Nanobody variants against a MIP18 family-like domain-containing protein from Bacilli

Target sequence, possibly a single domain of the protein: MDEALKENLIGALENVIDPELGIDIVNLGLIYDVDLNEEGTAIVTMTLTAMGCPLAGHIEADVKAALSDIPEVKDTQVNIVWSPPWSKDKMSRYAKIALGIPD

Starting nanobody (VHH): AVQLQASGGGFVQPGGSLRLSCAASGFTFSAFLMGWFRQAPGKEREFVSYILLRPGKTYYEDSVKGRFTISRDNSKNTVYLQMNSLRAEDTATYYCAAEEHAIGDNPSILYWGQGTQVTVSS

Predicted structure:
């Protein structure tokens, strides 16, 4: 996948907001990998801030909706994984500032 | 090497306006979050505004909301801060920052530019 397309997919994922934290899933550090296969399927490997989160289905649906606007994306597959575990150190500086988390 | 060159500072009366620019080089600009921070004498550097990868995705410190507008032009590798209704408490050195968002195990990396002085005084 070319880097410009990867940046476009990541930029679209900024529209997916974690409803409990109010910060997008990219800046929360929840996205572990984004790929687009030869068939036009976007494969998003991501985690959640806590195991058993009741909002997983909503976030998955929002990911699919956000990427559906990209012409190269014909389908989206979301893989929720728990390893490596998420920690607040995966957040961008922006996300830490927005949530009031000190360095 | 990453370079961030801030400019556009100056002296202005209260209620005036300034537009800061930060020209970037040495990295893929469209892949970086861009921000503005400021530091007044004797104070710690504080957050002012951030703009995400897309132009409409912005965040502001409460005291500047409605007065300052951050924007970016990826074709010019430049981020801007339009500062309106300036107050004496906005007097500071303003720094631009660039943050590469890490995916997977890569840590986020933050780069700082040289500052530009903004002085608001009657």
């Amino acid at each position: 996948m070319d880097e410009a397309l990867k940046e476009n997919l990541i930029g679209a994922l900024e529209n997916v907001i974690d409803p409990e934290l109010g910060i997008d899933i990219v800046n929360l550090g929840l996205i572990y990998d984004v790929d687009l296969n030869e068939e036009g399927t976007a494969i998003v490997t991501m985690t959640l801030t806590a195991m058993g989160c009741p909002l997983a289905g909503h976030i998955e649906a929002d990911v699919k909706a956000a990427l559906s606007d990209i012409p190269e994306v014909k389908d989206t597959q979301v893989n929720i994984v728990w390893s490596p575990p998420w920690s607040k150190d995966k957040m961008s500086r922006y996300a830490k500032i927005a949530l009031g988390i000190p360095d | 090497a990453v370079q961030l060159q801030a400019s556009g500072g100056g002296f202005v009366q209260p209620g005036g306006s300034l537009r800061l620019s930060c020209a970037a080089s040495g990295f893929t600009f469209s892949a970086f979050l861009m921000g503005w921070f400021r530091q007044a004498p004797g104070k710690e550097r504080e957050f002012v505004s951030y703009i995400l990868l897309r132009p409409g995705k912005t965040y502001y410190e409460d005291s500047v909301k409605g007065r300052f507008t951050i924007s970016r032009d990826n074709s010019k590798n430049t981020v801007y801060l339009q500062m309106n209704s300036l107050r004496a408490e906005d007097t500071a050195t303003y720094y631009c920052a660039a943050e590469e968002h890490a995916i997977g195990d890569n840590p986020s990396i933050l780069y700082w530019g040289q500052g530009t002085q903004v002085t608001v005084s009657s």

The site is mostly helical. On one side, the binder's CDR1 meets target E7 and its CDR2 meets target N8, G11 and E14. On the other, CDR2 and framework aromatics cover target Y94, I97 and A98. CDR3 reaches target I10, V26, N27, I31, Y32 and the stretch from S92 to Y94. Numbering is sequential along each chain and follows no antibody scheme.

All structures and binding effects here are predicted, and none is measured. Each round applies its swaps to the baseline, meaning the best design so far.

1. I103Q leaves predicted affinity about the same, and the baseline stays. In CDR3, I103 rests against target I10, I31 and Y32, whereas the polar glutamine only grazes Y32. Binder H101 trades target N27 for I10, and binder A102 reaches target K90, which may offset the lost hydrophobic packing.

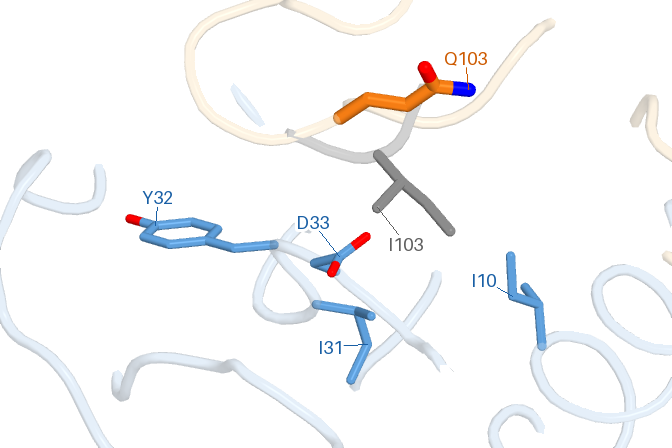
I103Q near target I10, I31 and Y32, with the old side chain gray, the new one orange and target residues blue. Each close-up shows one of several predicted models, with close polar atoms joined by dashes; the discussion ignores those that don't recur across predictions.

2. Y50M is predicted to weaken binding and is dropped. In CDR2, Y50 lies against target Y94. The methionine variant cannot be placed reliably, so its contacts are unknown, but a flexible chain plausibly fits that ring less well than another aromatic does.

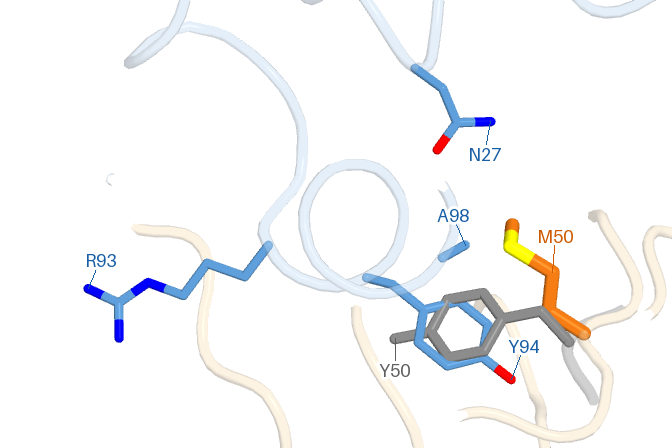
Y50M beside target N27, R93, Y94 and A98.

3. With R54H, the predicted effect is about neutral, so arginine stays. This CDR2 side chain hydrogen-bonds to target N8 and contacts G11. Histidine gives up N8 but bonds to the G11 backbone, while binder K57 gains a bond to the backbone of target E14. The gains and losses may cancel.

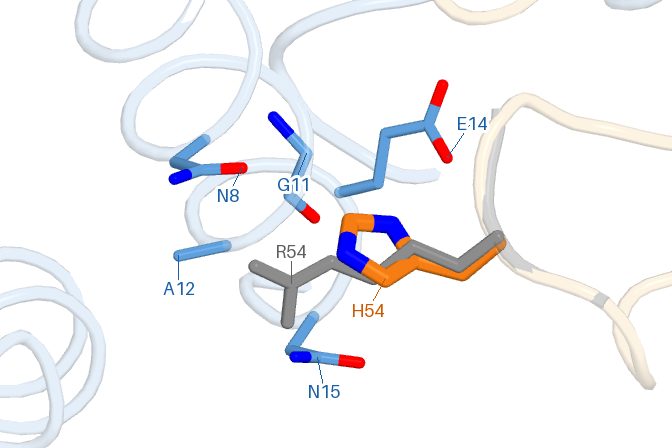
R54H with target N8, G11 and E14.

4. Predicted affinity falls with L33D/S108I, and neither swap is kept. L33 in CDR1 lightly touches target N27, S92 and Y94, and S108 in CDR3 skims target M91 and S92. The variant has no dependable pose. Tucking a charge beside Y94 could be costly, but the two swaps cannot be separated.

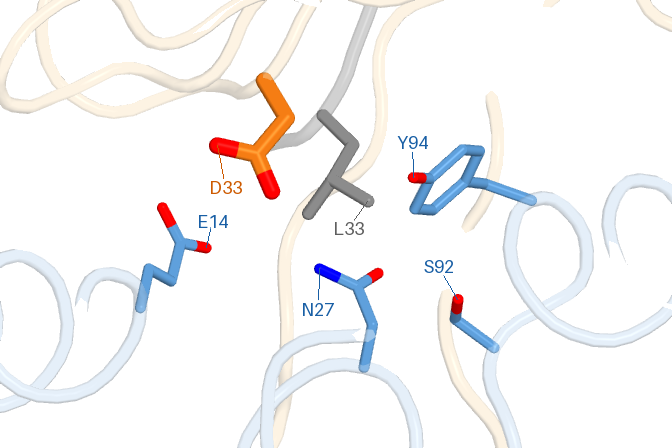
L33D among target E14, N27, S92 and Y94.

5. The A31E variant is predicted to bind far more weakly and is set aside. A31 in CDR1 sits against target E7. The new complex is too uncertain to read, though a longer, negative side chain would probably crowd and repel that glutamate.

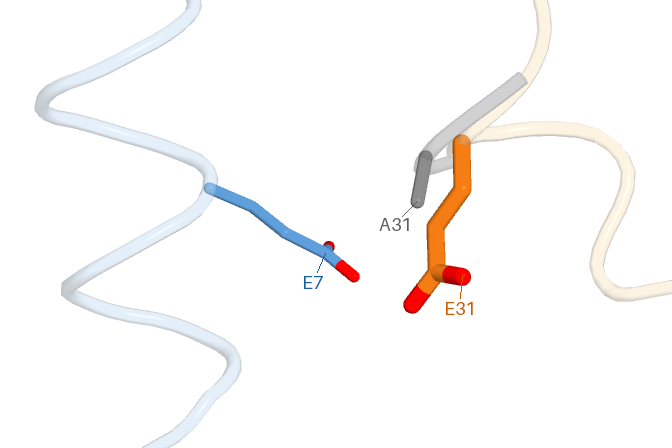
A31E next to target E7.

6. For E99L, the predicted effect is strongly negative, and glutamate is retained. E99 in CDR3 lies along target S92 and R93 and hydrogen-bonds to the backbone of R93 and Y94. Leucine's side chain cannot accept those bonds, a likely reason for the loss, although no trustworthy pose confirms it.

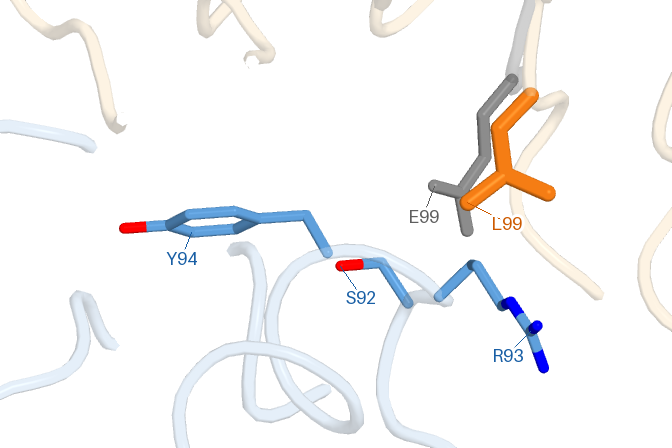
E99L laid onto the earlier design's pose, with target S92, R93 and Y94.

7. Predicted affinity rises with K57R, which becomes the baseline. K57 in CDR2 only brushes target E14 and N15, whereas arginine hydrogen-bonds to the E14 backbone and forms a salt bridge with target D24. Its longer reach and broad guanidinium group probably let it span the two. Elsewhere, binder T28 meets target E7, binder R54 bonds to the backbone of target G11, and binder I103 loses its packing against target Y32.

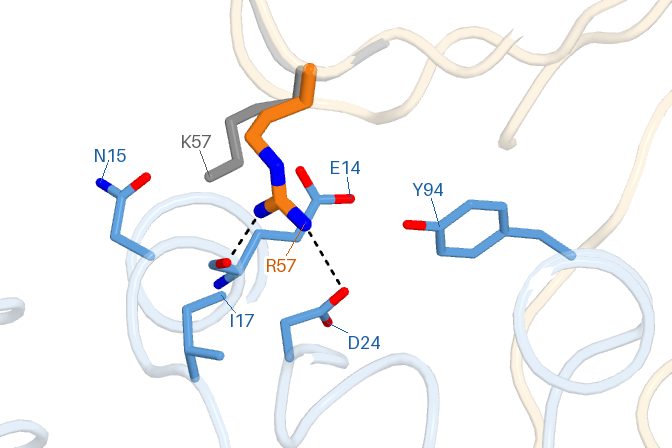
K57R with target E14, N15 and D24.

8. R54S/S108R is predicted to weaken binding and is not carried forward. Serine 54 keeps a backbone bond to target E14 but loses N8 and G11. Arginine 108 bonds to the backbone of target V26 and K90 and contacts M91 and S92. Among other shifts, binder R57 loses its salt bridge to target D24 and binder E99 its bond to target Y94. The losses apparently outweigh the gains, with neither swap isolated.

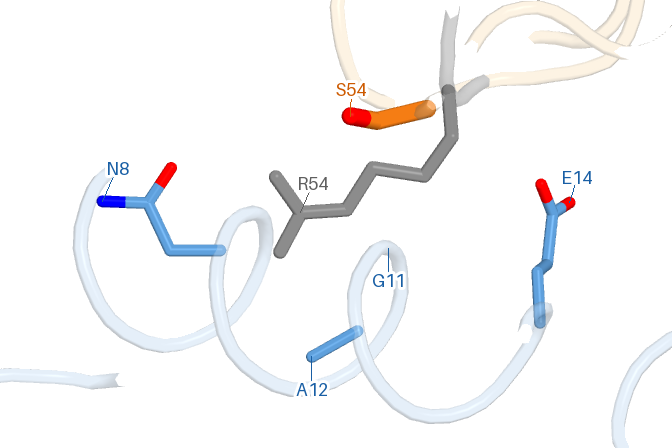
R54S near target N8, G11, A12 and E14.

9. With L52I/R57W, predicted affinity falls sharply, and the baseline holds. L52 in CDR2 contacts target E14 and Y94, while R57 links target E14 and D24. The variant's placement is unresolved. Tryptophan cannot form a salt bridge and isoleucine branches closer to the backbone, so either may contribute.

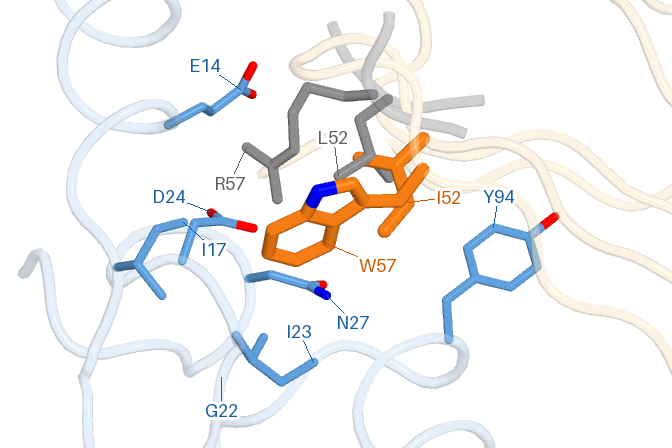
L52I/R57W with target E14, D24 and Y94.

10. Y50L/L53T has a strongly negative predicted effect and is discarded. In the baseline, Y50 contacts target R93, Y94 and I97, and L53, also in CDR2, covers target G11 and E14. No reliable pose emerges. Losing the ring at position 50 would be consistent with round 2, but threonine's share is unknown.

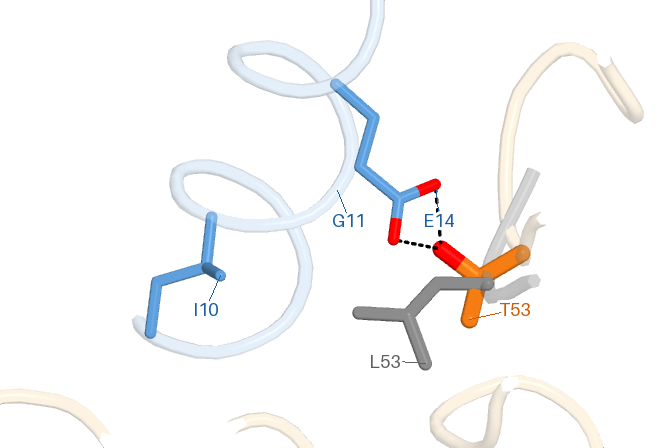
L53T beside target I10, G11 and E14.

11. The S30I variant is predicted to bind more weakly, so serine stays. In this background, both residues make only glancing contact from CDR1 to target E7. The cost may be indirect: binder T28 loses its packing against E7, and binder R54 and H101 lose hydrogen bonds to target E14 and N27, respectively.

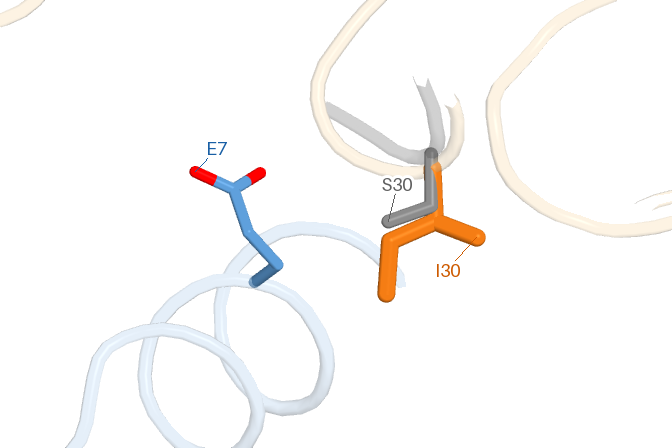
S30I next to target E7.

12. R57Y/G104E is predicted to weaken binding greatly and is dropped. Tyrosine lacks the charge that pairs R57 with target D24, and glutamate adds bulk where G104 in CDR3 passes close to target I31, Y32 and K90. Both are plausible causes, but the variant cannot be modelled with confidence.

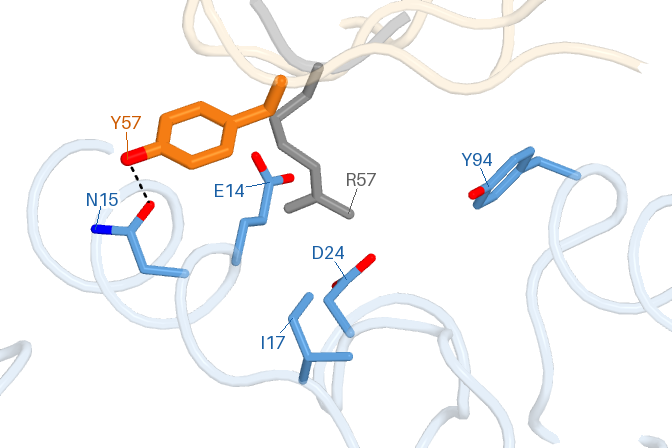
R57Y near target E14, N15 and D24.

13. The L53I/E100K variant is predicted to bind far more tightly and becomes the baseline. E100 in CDR3 has no lasting target contact, whereas lysine forms a salt bridge with target E7. Isoleucine 53 keeps the backbone bond to target E14 but sheds leucine's packing. Binder R57 adds a salt bridge to E14, and binder H101 and I103 settle against target I10, while binder T28 loses target E7 and H101 its bond to target N27. The charge reversal is an attractive explanation, though neither swap is tested alone.

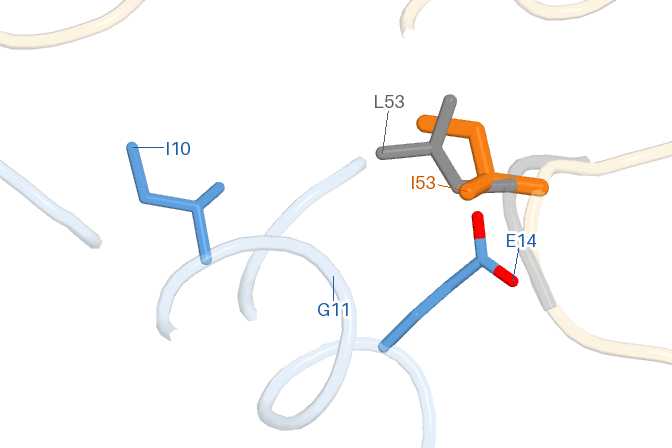
L53I with target I10, G11 and E14.

14. Predicted affinity falls steeply with H101L/L110Q, and neither CDR3 swap is kept. Position 101 shifts from target I10 and V26 to V26 and N27, and glutamine 110 scarcely reaches target R93, where leucine packs. Binder R57 loses its salt bridge to target E14, and binder E99 and G104 lose bonds to target Y94 and K90. Either swap could be unsettling the loop.

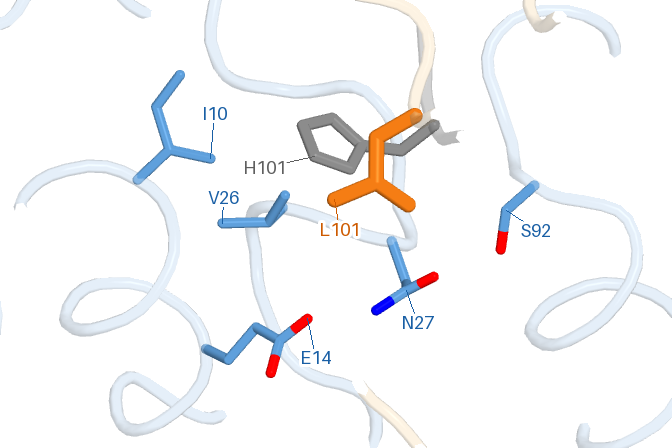
H101L among target I10, V26 and N27.

15. For R54Y/R57G, the predicted effect is strongly negative, leaving the baseline in place. Tyrosine 54 keeps target E14 and exchanges G11 and A12 for N15. Glycine 57 loses arginine's hydrogen bond and salt bridges at target E14 and D24, and binder L52 slips off E14. Given round 7, losing R57 probably matters, though tyrosine may contribute.

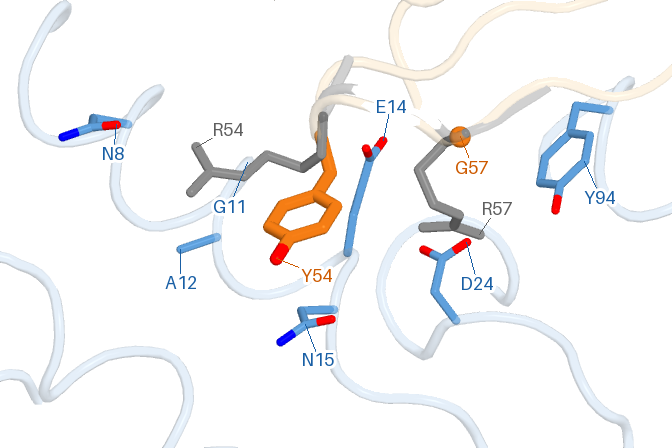
R54Y/R57G with target G11, A12, E14, N15 and D24.

16. R54E is predicted to weaken binding and is set aside. Glutamate keeps the backbone bond and packing at target E14 but no longer covers G11 and A12. Binder I53 gains packing against E14 and binder A102 against target K90, without making up the difference. A negative charge beside E14 is probably unfavorable.

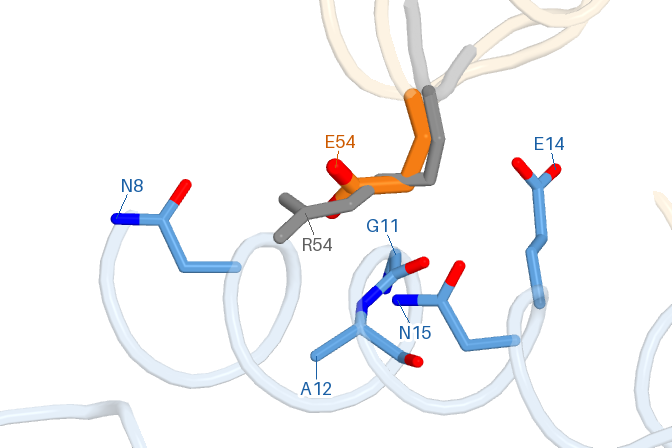
R54E beside target G11, A12 and E14.

17. With I53V/Y59Q, the nanobody is predicted to bind much more weakly, and both CDR2 swaps are dropped. Valine keeps the backbone bond to target E14 and adds packing there, while glutamine still touches target Y94 and A98, as tyrosine does. Binder R57 loses its salt bridge to E14. The missing ring may matter, but the contacts do not fully explain so large a fall.

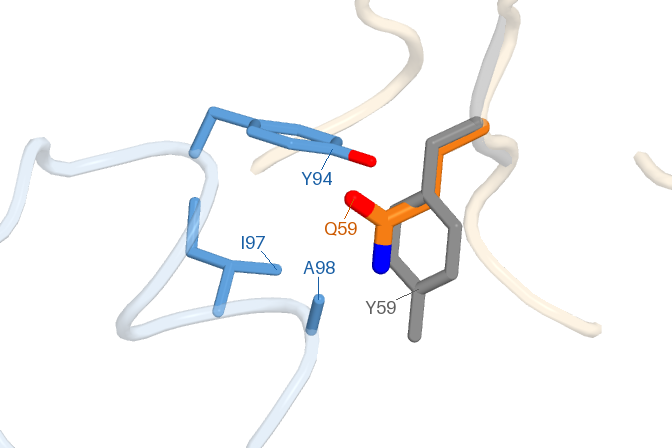
Y59Q near target Y94, I97 and A98.

18. H101P is predicted to strengthen binding and joins the baseline. Histidine contacts target I10 and V26, and proline keeps only V26, so the contacts do not explain the gain. Proline's restricted backbone may help hold CDR3 in its bound shape.

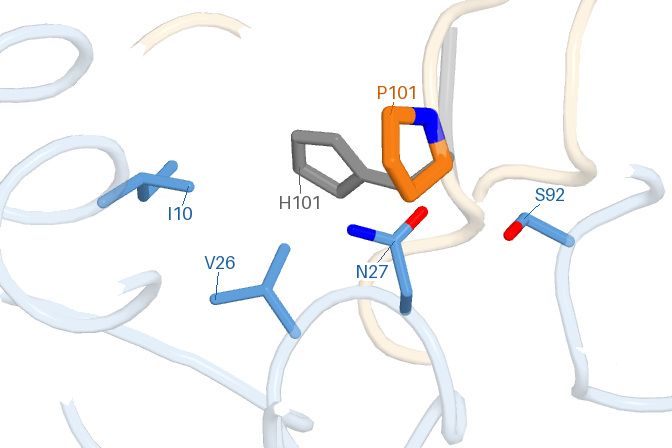
H101P with target I10, V26 and N27.

The best design overall carries L53I/K57R/E100K/H101P and is predicted to bind far more tightly than the start, with a confidently modelled interface.

Final sequence: AVQLQASGGGFVQPGGSLRLSCAASGFTFSAFLMGWFRQAPGKEREFVSYILIRPGRTYYEDSVKGRFTISRDNSKNTVYLQMNSLRAEDTATYYCAAEKPAIGDNPSILYWGQGTQVTVSS

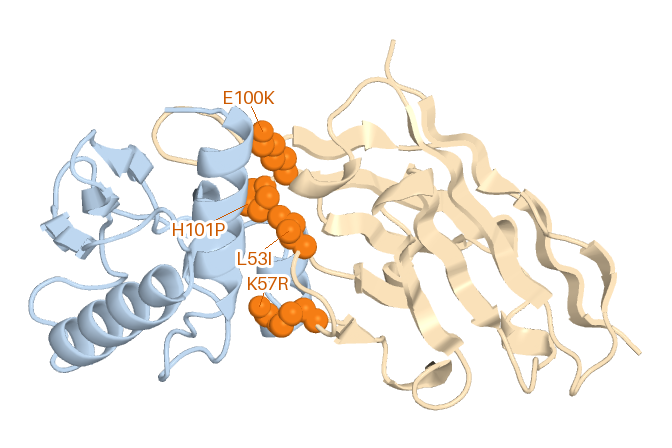
The whole final complex, with the target pale blue, the binder pale orange and side chains that differ from the start as orange spheres.

The predictions favor positive side chains facing the target's acidic residues: binder R57 at target E14 and D24, and binder K100, tested only alongside I53, at target E7. Binder positions 53 and 54 hold E14 through their backbones. Arginine suits position 54, where histidine is also tolerated in the starting background.

Around target Y94, I97 and A98, the favored surface is aromatic and hydrophobic, built from binder Y50, Y59, L33 and L52, plus the untested framework residues F37 and F47. In CDR3, the models favor glutamate at 99 to hydrogen-bond with the backbone of target R93 and Y94, and proline at 101 against target V26. Binder position 103 accepts isoleucine or, in the starting background, glutamine.

The predictions argue against glutamate at binder positions 31 and 54, isoleucine at 30, leucine at 99 and removing the ring at 50. Every variant that replaces R57 also fares much worse, though each carries a second swap.